# Edits to a minibinder against a DUF1203 domain-containing protein

The target was a DUF1203 domain-containing protein from Roseobacteraceae.

Target sequence: MSYRITGLSPAPFTSLFGLSDAALAAQGAERVIADAPNCYPDRITMRDAEVGESLLLLNYQHQPASSPYQSSHAIFVLEGAETTYCAIDEIPPVMSHRLLSLRGFNAVDKIEDGRVVPGAEADATIRDMLDNDKIRYIHAHNAGHGCYAGLIERG

Starting binder sequence: QERLTDEEFERYFRRALEIVAELPEEERDKRIKRVVKSFKYYFKGVPEEAVIEAARRFVEILRRERRR

Modelled complex:
Amino acid sequence: MSYRITGLSPAPFTSLFGLSDAALAAQGAERVIADAPNCYPDRITMRDAEVGESLLLLNYQHQPASSPYQSSHAIFVLEGAETTYCAIDEIPPVMSHRLLSLRGFNAVDKIEDGRVVPGAEADATIRDMLDNDKIRYIHAHNAGHGCYAGLIERG
Amino acid sequence: QERLTDEEFERYFRRALEIVAELPEEERDKRIKRVVKSFKYYFKGVPEEAVIEAARRFVEILRRERRR
């Protein structure tokens, strides 16, 4: 079977692009200039920002369902990002370099299965999780800080 | 919604280009182009190539300032 990994749409964030610091702060966001490699993972394009690039740090509700699993976390998005990452049967480097928490959700948006796996080894675990028909989608989180990392679905 | 002010732009853009000025020479041009794209909303209506050229010159100024 195939799986698809998808980054976030830029659409919810485009109104924030180019705003002043005061306007960003009014919406609970802030601008950050990337000052080190591999430290600023963009959740739209699914890559780490290059040094010098501008990102927005903001609270994102990655699980909006009306359930006890409703949750949000701070994420980075690249300021001006236009294209959502999407790939079949492929782990983006931004995920493969990190330890992942994979959270398999069922049709009523509750966790059915949870795995912690090095991102470089995630391919087999994702396929095994998706062999369970109760799992409708998987949310990847970075296991250390808990940040939302991406959506995984049958592809 | 209030847009990026000239003072904010100067601060962020200068900070970004200071970081670029620290890079090996062969990496700077590619990074300048990335930085310019990060600030495209400030440069609306200005040709991207003109902004890139201005950024190259600014990086040279920053490098001279650091040799003092």
């Amino acid at each position: 079977m195939s799986y698809r990994i998808t980054g976030l749409s830029p659409a919810p964030f485009t109104s924030l692009f180019g705003l002043s610091d005061a306007a960003l702060a009014a919406q609970g966001a802030e601008r950050v200039i990337a000052d080190a490699p591999n430290c600023y993972p963009d959740r739209i394009t699914m890559r780490d920002a290059e040094v010098g690039e501008s990102l927005l740090l903001l609270n994102y509700q990655h699980q909006p369902a009306s359930s006890p699993y409703q949750s949000s976390h701070a994420i980075f998005v690249l300021e001006g990002a236009e294209t959502t990452y999407c790939a079949i049967d492929e782990i983006p480097p931004v995920m493969s370099h990190r330890l992942l928490s994979l959270r398999g959700f069922n049709a009523v948006d509750k966790i059915e299965d949870g795995r912690v796996v090095p991102g470089a080894e995630a391919d087999a675990t994702i396929r095994d999780m998706l062999d369970n028909d109760k799992i409708r989608y998987i949310h990847a989180h970075n296991a250390g800080h808990g940040c939302y990392a991406g959506l995984i679905e049958r592809g | 919604q209030e847009r990026l002010t000239d003072e904010e732009f100067e601060r962020y853009f200068r900070r970004a280009l200071e970081i670029v000025a620290e890079l090996p020479e062969e990496e700077r041009d590619k990074r300048i182009k990335r930085v310019v794209k990060s600030f495209k909303y400030y440069f609306k209506g200005v040709p991207e190539e003109a902004v890139i050229e201005a950024a190259r010159r600014f990086v040279e100024i920053l490098r001279r300032e650091r040799r003092r």

All structures and binding effects described here were model predictions, and experiments might show otherwise.

## 1. Y12A+K40R

The Y12A+K40R mutant was predicted to be severely damaging relative to the starting sequence, which remained the working design. Binder Y12 had hydrogen-bonded to target D21 and lain against target R31 and I33, while binder K40 had engaged target G80 and E82. The mutant could not be placed reliably on the target, and neither edit could be blamed individually.

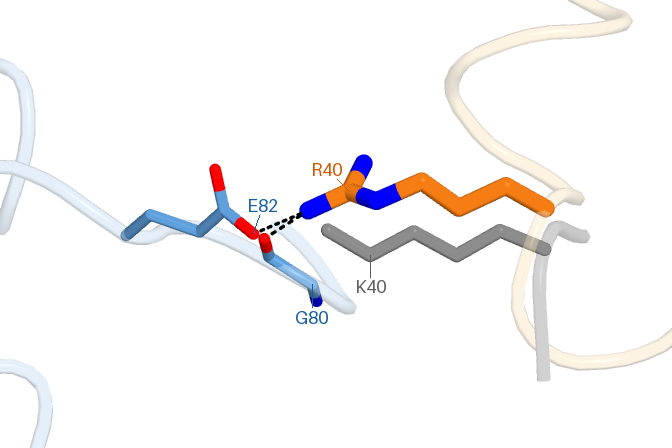
K40R is shown with the old side chain in gray, the new one in orange, and target G80 and E82 in blue. Dashes in these pictures mark polar contacts in a single prediction; only those that persist from model to model count as bonds in the text.

## 2. R3Y+R34E

R3Y+R34E was expected to reduce affinity sharply and was discarded. Binder R3 had hydrogen-bonded to the backbone of target F17, and binder R34 had formed a salt bridge with target E50. No dependable complex emerged, but a glutamate facing the acidic target residues E50 and E53 may have been repelled.

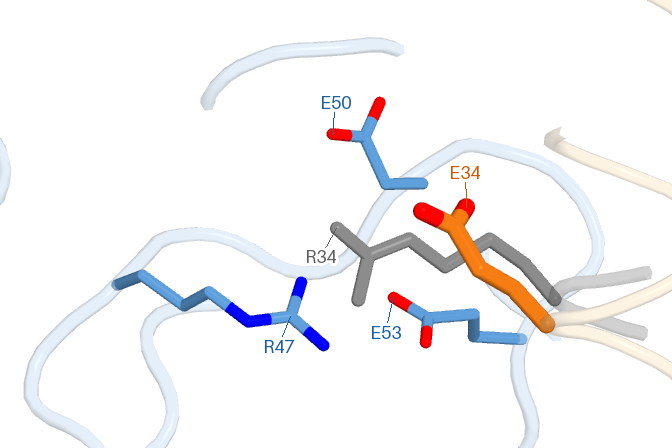
R34E is shown with target R47, E50 and E53.

## 3. L4M+V20I

L4M+V20I was predicted to be advantageous and became the working design. Binder M4 kept the backbone hydrogen bond to target G18 and additionally reached target R31. Binder I20 grazed target V51, where valine had made no lasting contact. Elsewhere, binder K30 gained a salt bridge with target E50, and binder R31 lost its packing against target V51. The longer side chains may have filled the interface better, although their contributions were not separated.

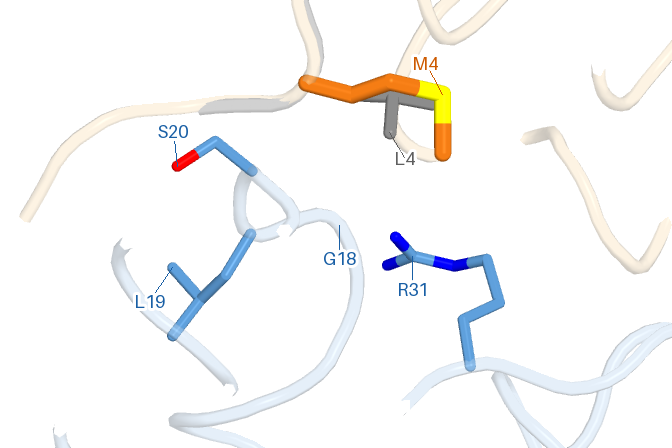
L4M is shown with target G18, L19, S20 and R31.

## 4. Y42L

The single edit Y42L was expected to reduce affinity greatly and was not kept. Binder Y42, in helix 2, had no persistent target contact, and leucine only brushed target G18. However, binder K30 lost its salt bridge, binder K40 lost its hydrogen bond to target G80, and binder F39 replaced S38 in packing against target S54. The tyrosine may therefore have supported the interface indirectly by positioning its helix.

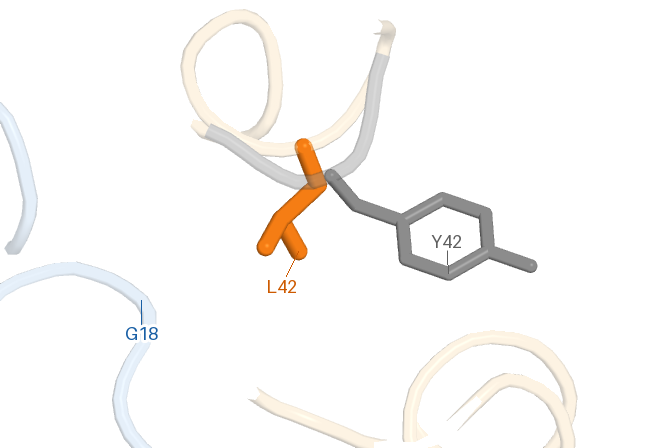
Y42L is shown beside target G18.

## 5. K33R

K33R was predicted to be tolerated but neutral, leaving the working design unchanged. Neither lysine nor arginine at this helix 2 position engaged the target consistently, and the positive charge was conserved.

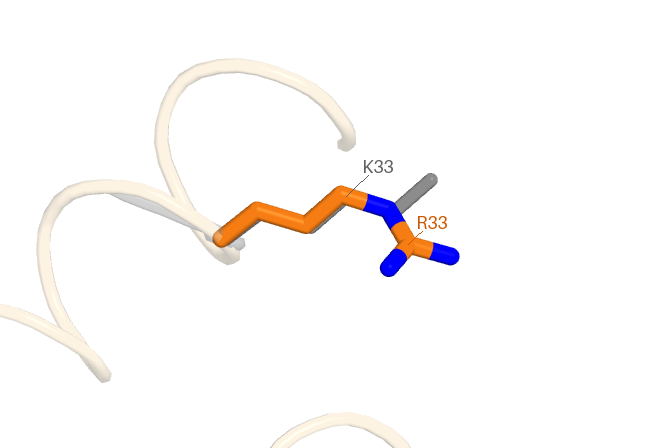
K33R is shown with no target residue close enough to draw.

## 6. Q1L+R11K+R15N+K40L

The combination Q1L+R11K+R15N+K40L was predicted to be highly damaging and was dropped. Binder L1 still met target L19, binder K11 preserved the salt bridge with target D21, and binder position 15 remained marginal. Binder L40 gave up lysine's bonds to target G80 and E82. Despite some gains along helix 2, binder I19, L23 and K30 lost contacts with target D35, V51 and E50, respectively. These dispersed losses may have mattered, but could not be traced to one edit.

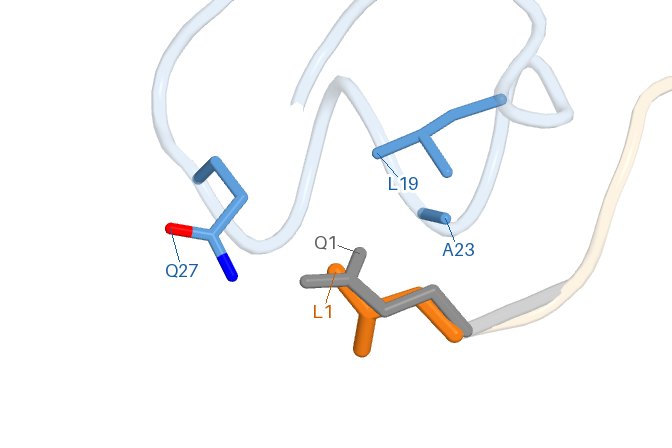
Q1L is shown with target L19, A23 and Q27.

## 7. E2N+Y12N+R31Y+F39Y

E2N+Y12N+R31Y+F39Y was expected to reduce affinity severely and was rejected. Binder E2 had hydrogen-bonded to target S20, binder R31 had paired with target E50, and binder F39 had skimmed target I33. The mutant's binding arrangement was too uncertain to read. Removing the binder Y12 ring from target D21, R31 and I33, as in the first mutant, was a plausible contributor.

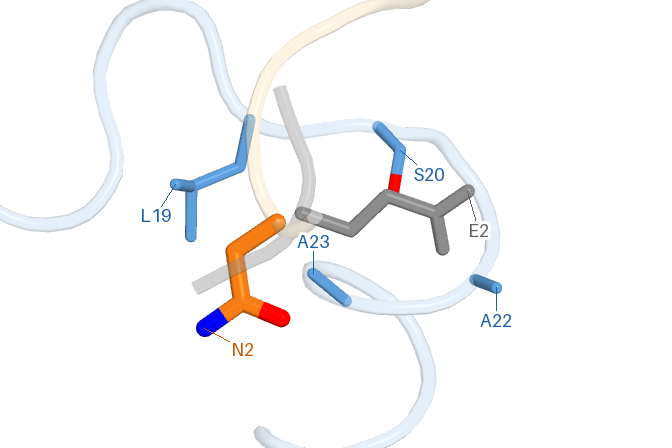
E2N is shown with target L19, S20, A22 and A23.

## 8. Q1N+R31S+V35A+K40Y

Q1N+R31S+V35A+K40Y was expected to enhance affinity, and all four edits were carried forward. Binder N1 stayed against target L19, and binder A35 against target G52. Binder S31 and Y40 gave up the salt bridges to target E50 and E82, while binder E2 lost a hydrogen bond to target S20 and binder Y41 its packing with target G18.

In exchange, binder I20 settled against target V51 and G52, and binder K30 against target E50. Because glycine has no side chain, the smaller alanine facing it may have allowed a closer approach. The lost salt bridges appeared dispensable in this combination.

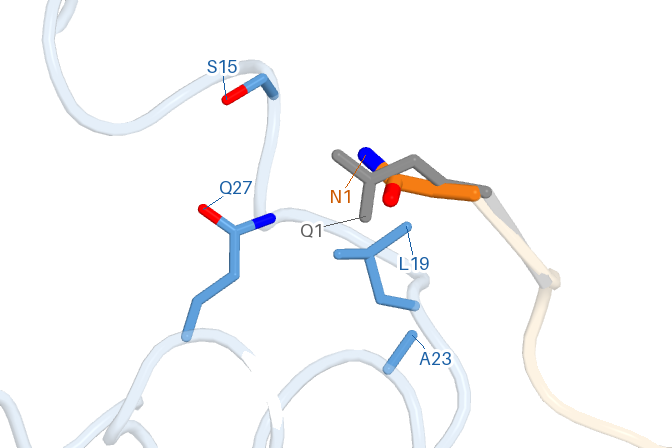
Q1N is shown with target S15, L19, A23 and Q27.

## 9. K44R

No appreciable change in affinity was expected from K44R, so the working design kept its lysine. This binder loop position had no sustained contact with the target before or after the conservative exchange.

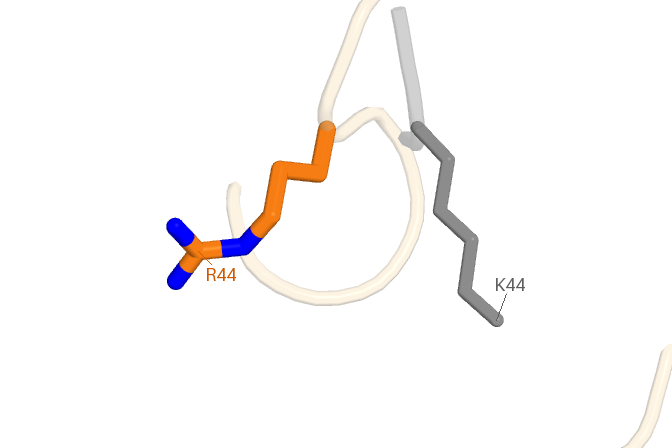
K44R is shown without target residues, none being near enough to draw.

## 10. M4N+Y41M

M4N+Y41M was predicted to be strongly damaging and was set aside. Binder M4 had bonded to the backbone of target G18 and leaned on target R31, while binder Y41 had covered target F17 and G80. No trustworthy placement was obtained for the mutant. A shorter, polar residue at position 4, the loss of the ring at position 41, or both could have removed useful packing surface.

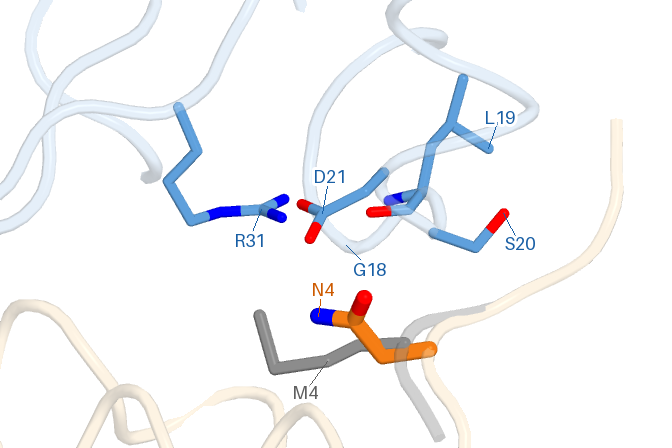
M4N is shown with target G18, L19, S20, D21 and R31.

## 11. I19L

I19L, in helix 1, was predicted to be advantageous and entered the working design. Isoleucine had contacted target D35 and V51, whereas leucine retained only D35. Packing also lapsed between binder N1 and target L19 and between binder I20 and target V51, so the contacts did not explain the gain. Leucine generally suits a helix better than β-branched isoleucine, which offered one possible reason.

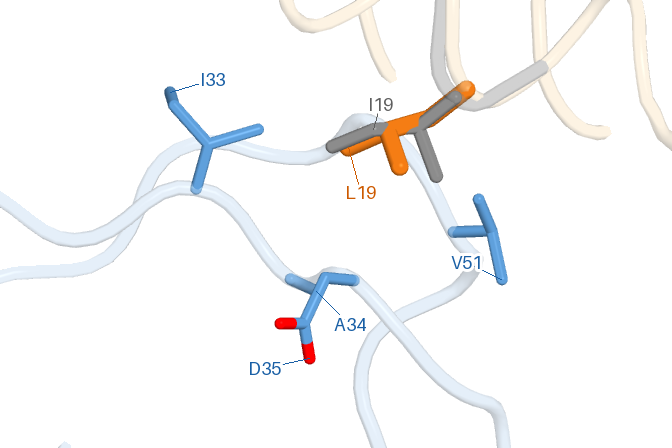
I19L is shown with target I33, A34, D35 and V51.

## 12. L17A

L17A was predicted to be tolerated without benefit and was not adopted. Neither side chain at this helix 1 position made regular contact with the target, consistent with the lack of effect from trimming it.

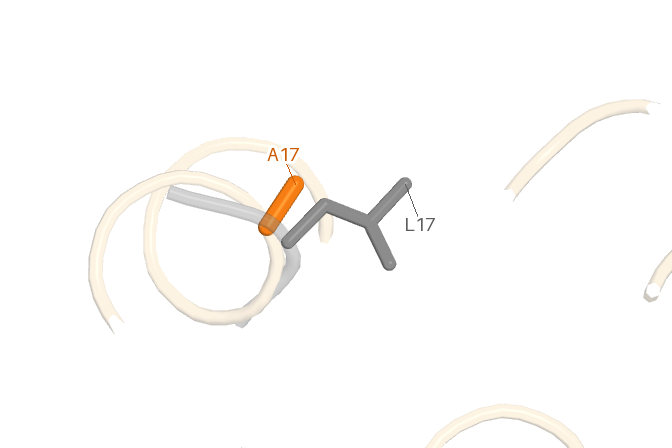
L17A is shown with no target residue within drawing range.

## 13. A35V

The reversion A35V was expected to reduce affinity, so alanine stayed. Valine still touched target G52, but binder I20, S38 and F39 lost their packing against target G52, E53 and I33, respectively. This isolated edit supported the inference that a small residue at position 35 let the surrounding side chains seat against the target.

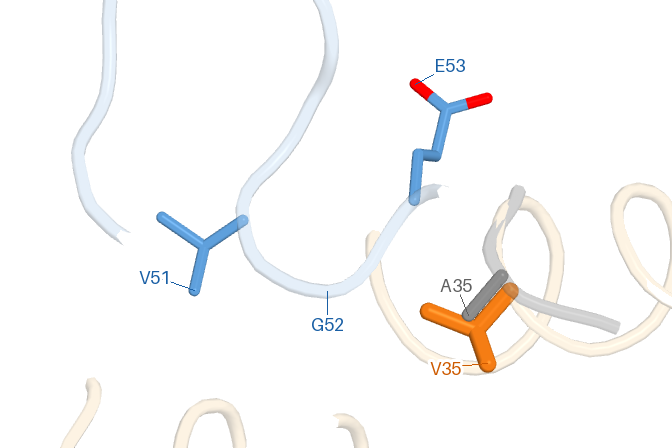
A35V is shown with target V51, G52 and E53.

## 14. Y42L+K44R

Y42L+K44R was predicted to be damaging and was not retained. Binder L42 again made only glancing contact with target G18, and binder R44 stayed out of the interface. Since K44R alone had been neutral and Y42L alone unfavorable, losing the tyrosine was the likely cause, though direct contacts did not account for it.

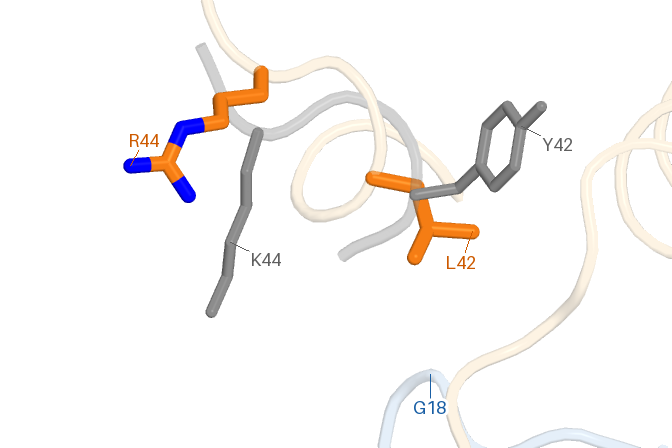
Y42L+K44R is shown with target G18.

## 15. E2D+E8Q+L19I+R34M

E2D+E8Q+L19I+R34M was expected to reduce affinity substantially, and the working design stood. Binder D2 kept the backbone bond to target S20 and added contact with target A23. Binder Q8 removed a like-charge pairing with target D21 but also lost the hydrogen bond and packing there. Binder M34 similarly left target R47, while staying against E50 and E53. Binder I19 and I20 regained target V51, yet L19I undid a favorable edit. That reversal and the lost D21 contacts may both have contributed.

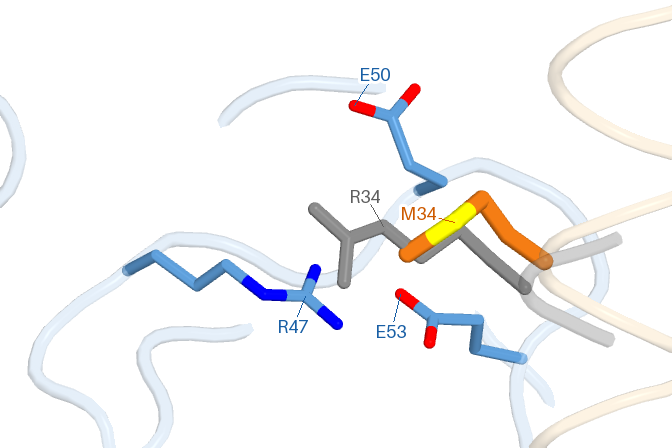
R34M is shown with target R47, E50 and E53.

## 16. K30R+A35V

The pair K30R+A35V was predicted to be damaging, and neither edit was kept. Binder R30 reproduced lysine's packing and salt bridge with target E50. With valine facing target G52, binder I20 again lost that glycine, and binder S38 lost packing with target E53 and S54. The resemblance to A35V alone pointed to valine's bulk as the probable cause.

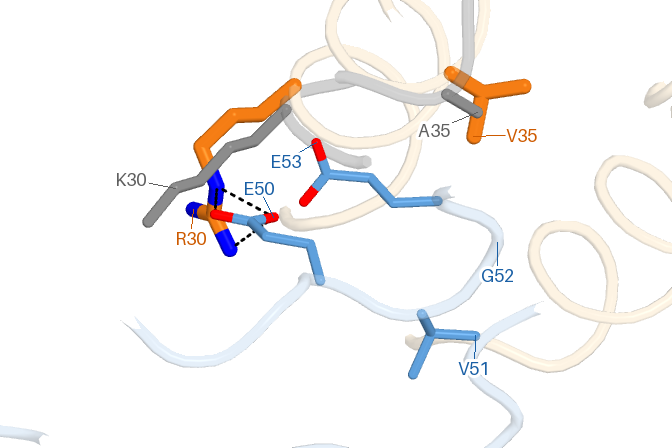
K30R+A35V is shown with target E50, V51, G52 and E53.

## 17. Y12A

On its own, Y12A was expected to reduce affinity and was rejected. Alanine kept only a faint contact with target I33, forfeiting tyrosine's hydrogen bond to target D21 and its packing across D21, R31 and I33. Renewed contact between binder N1 and target L19 did not compensate. This patch appeared to favor a large ring with a polar tip.

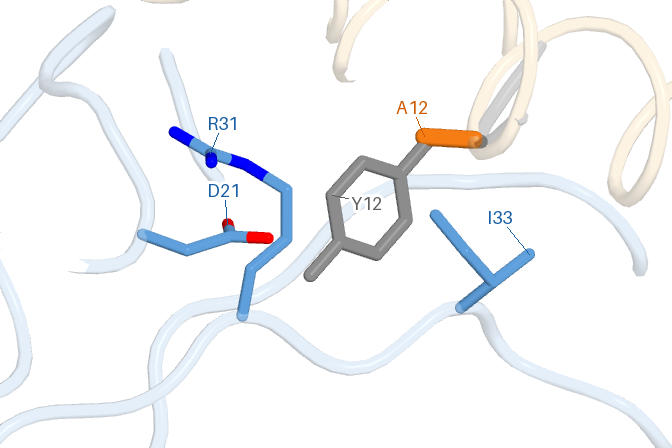
Y12A is shown with target D21, R31 and I33.

## 18. E2L+R3Y+L23D+S38Q

E2L+R3Y+L23D+S38Q was predicted to be very damaging and was discarded. Binder E2 had bonded to target S20 through its backbone, and binder R3 had only skirted the same loop. The mutant yielded no reliable complex, leaving explanations tentative. Binder D23 put a charge where leucine had met hydrophobic target V51, and binder Q38 may have been too large for the site where serine had hydrogen-bonded to the backbone of target S54.

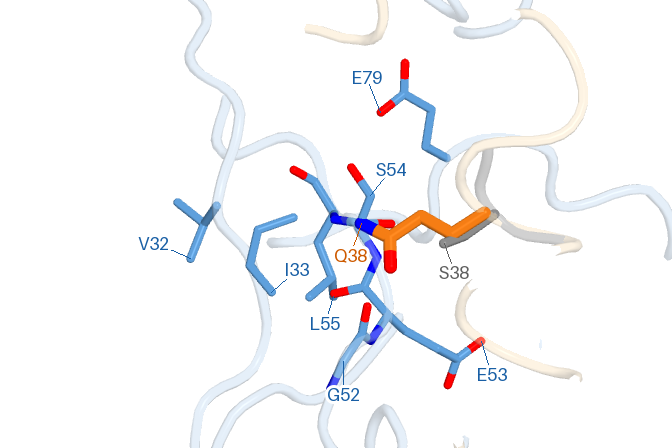
S38Q is shown, with the mutant laid onto the earlier design's pose, among target V32, I33, G52, E53, S54, L55 and E79.

## 19. E2F+L23T+R34L+Y41F

E2F+L23T+R34L+Y41F was predicted to be tolerated, with no clear gain, and did not replace the working design. Binder F2 preserved the backbone pairing with target S20 and added packing against target L19 and A23. Binder T23 still met target V51, and binder L34 kept target E50 and E53 while leaving R47. Binder F41 retained target F17 and G18 but not G80. Most contacts thus survived, although opposing effects could have cancelled.

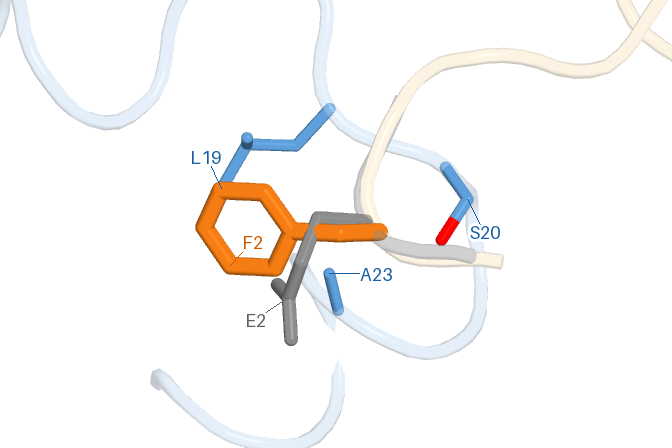
E2F is shown with target L19, S20 and A23.

## Resulting design

The best design was the mutant from section 11, which differed from the start by Q1N+L4M+I19L+V20I+R31S+V35A+K40Y. Together these edits were expected to enhance affinity greatly, and the interface was modelled with confidence.

Final binder sequence: NERMTDEEFERYFRRALELIAELPEEERDKSIKRAVKSFYYYFKGVPEEAVIEAARRFVEILRRERRR

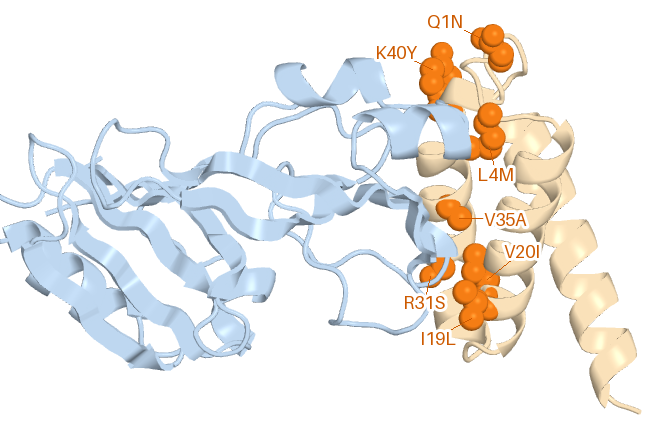
The whole final complex is shown with the target in pale blue, the binder in pale orange, and side chains that differ from the start as orange spheres.

## What the target asked of a binder

At the binder's N-terminal loop, the predictions favored backbone hydrogen bonds from positions 2 and 4 to target S20 and G18. Side-chain identity seemed flexible at position 2, while methionine at position 4 also reached target R31. In helix 1, they favored tyrosine at position 12 across target D21, R31 and I33, with binder E8 and R11 also engaging D21. Leucine was preferred to isoleucine at binder position 19, and nonpolar binder I20 and L23 covered target G52 and V51.

In helix 2, the clearest predicted preference at the interface was for alanine over valine at position 35, opposite target G52. The favored design also placed a basic residue at position 30 by target E50, a small hydrogen-bonding serine at 38 by target S54, and aromatic rings at 39 and 41 against target I33 and F17, respectively. The edits tried at binder positions 17, 33 and 44 made little difference.

The predictions argued against truncating binder Y12, enlarging A35, or replacing Y42 with leucine, even though that tyrosine lacked a stable target contact. More tentatively, because these edits came only in combinations, they disfavored acidic residues at binder positions 23 and 34, tyrosine at 3, a longer side chain at 38, and loss of the ring at 41.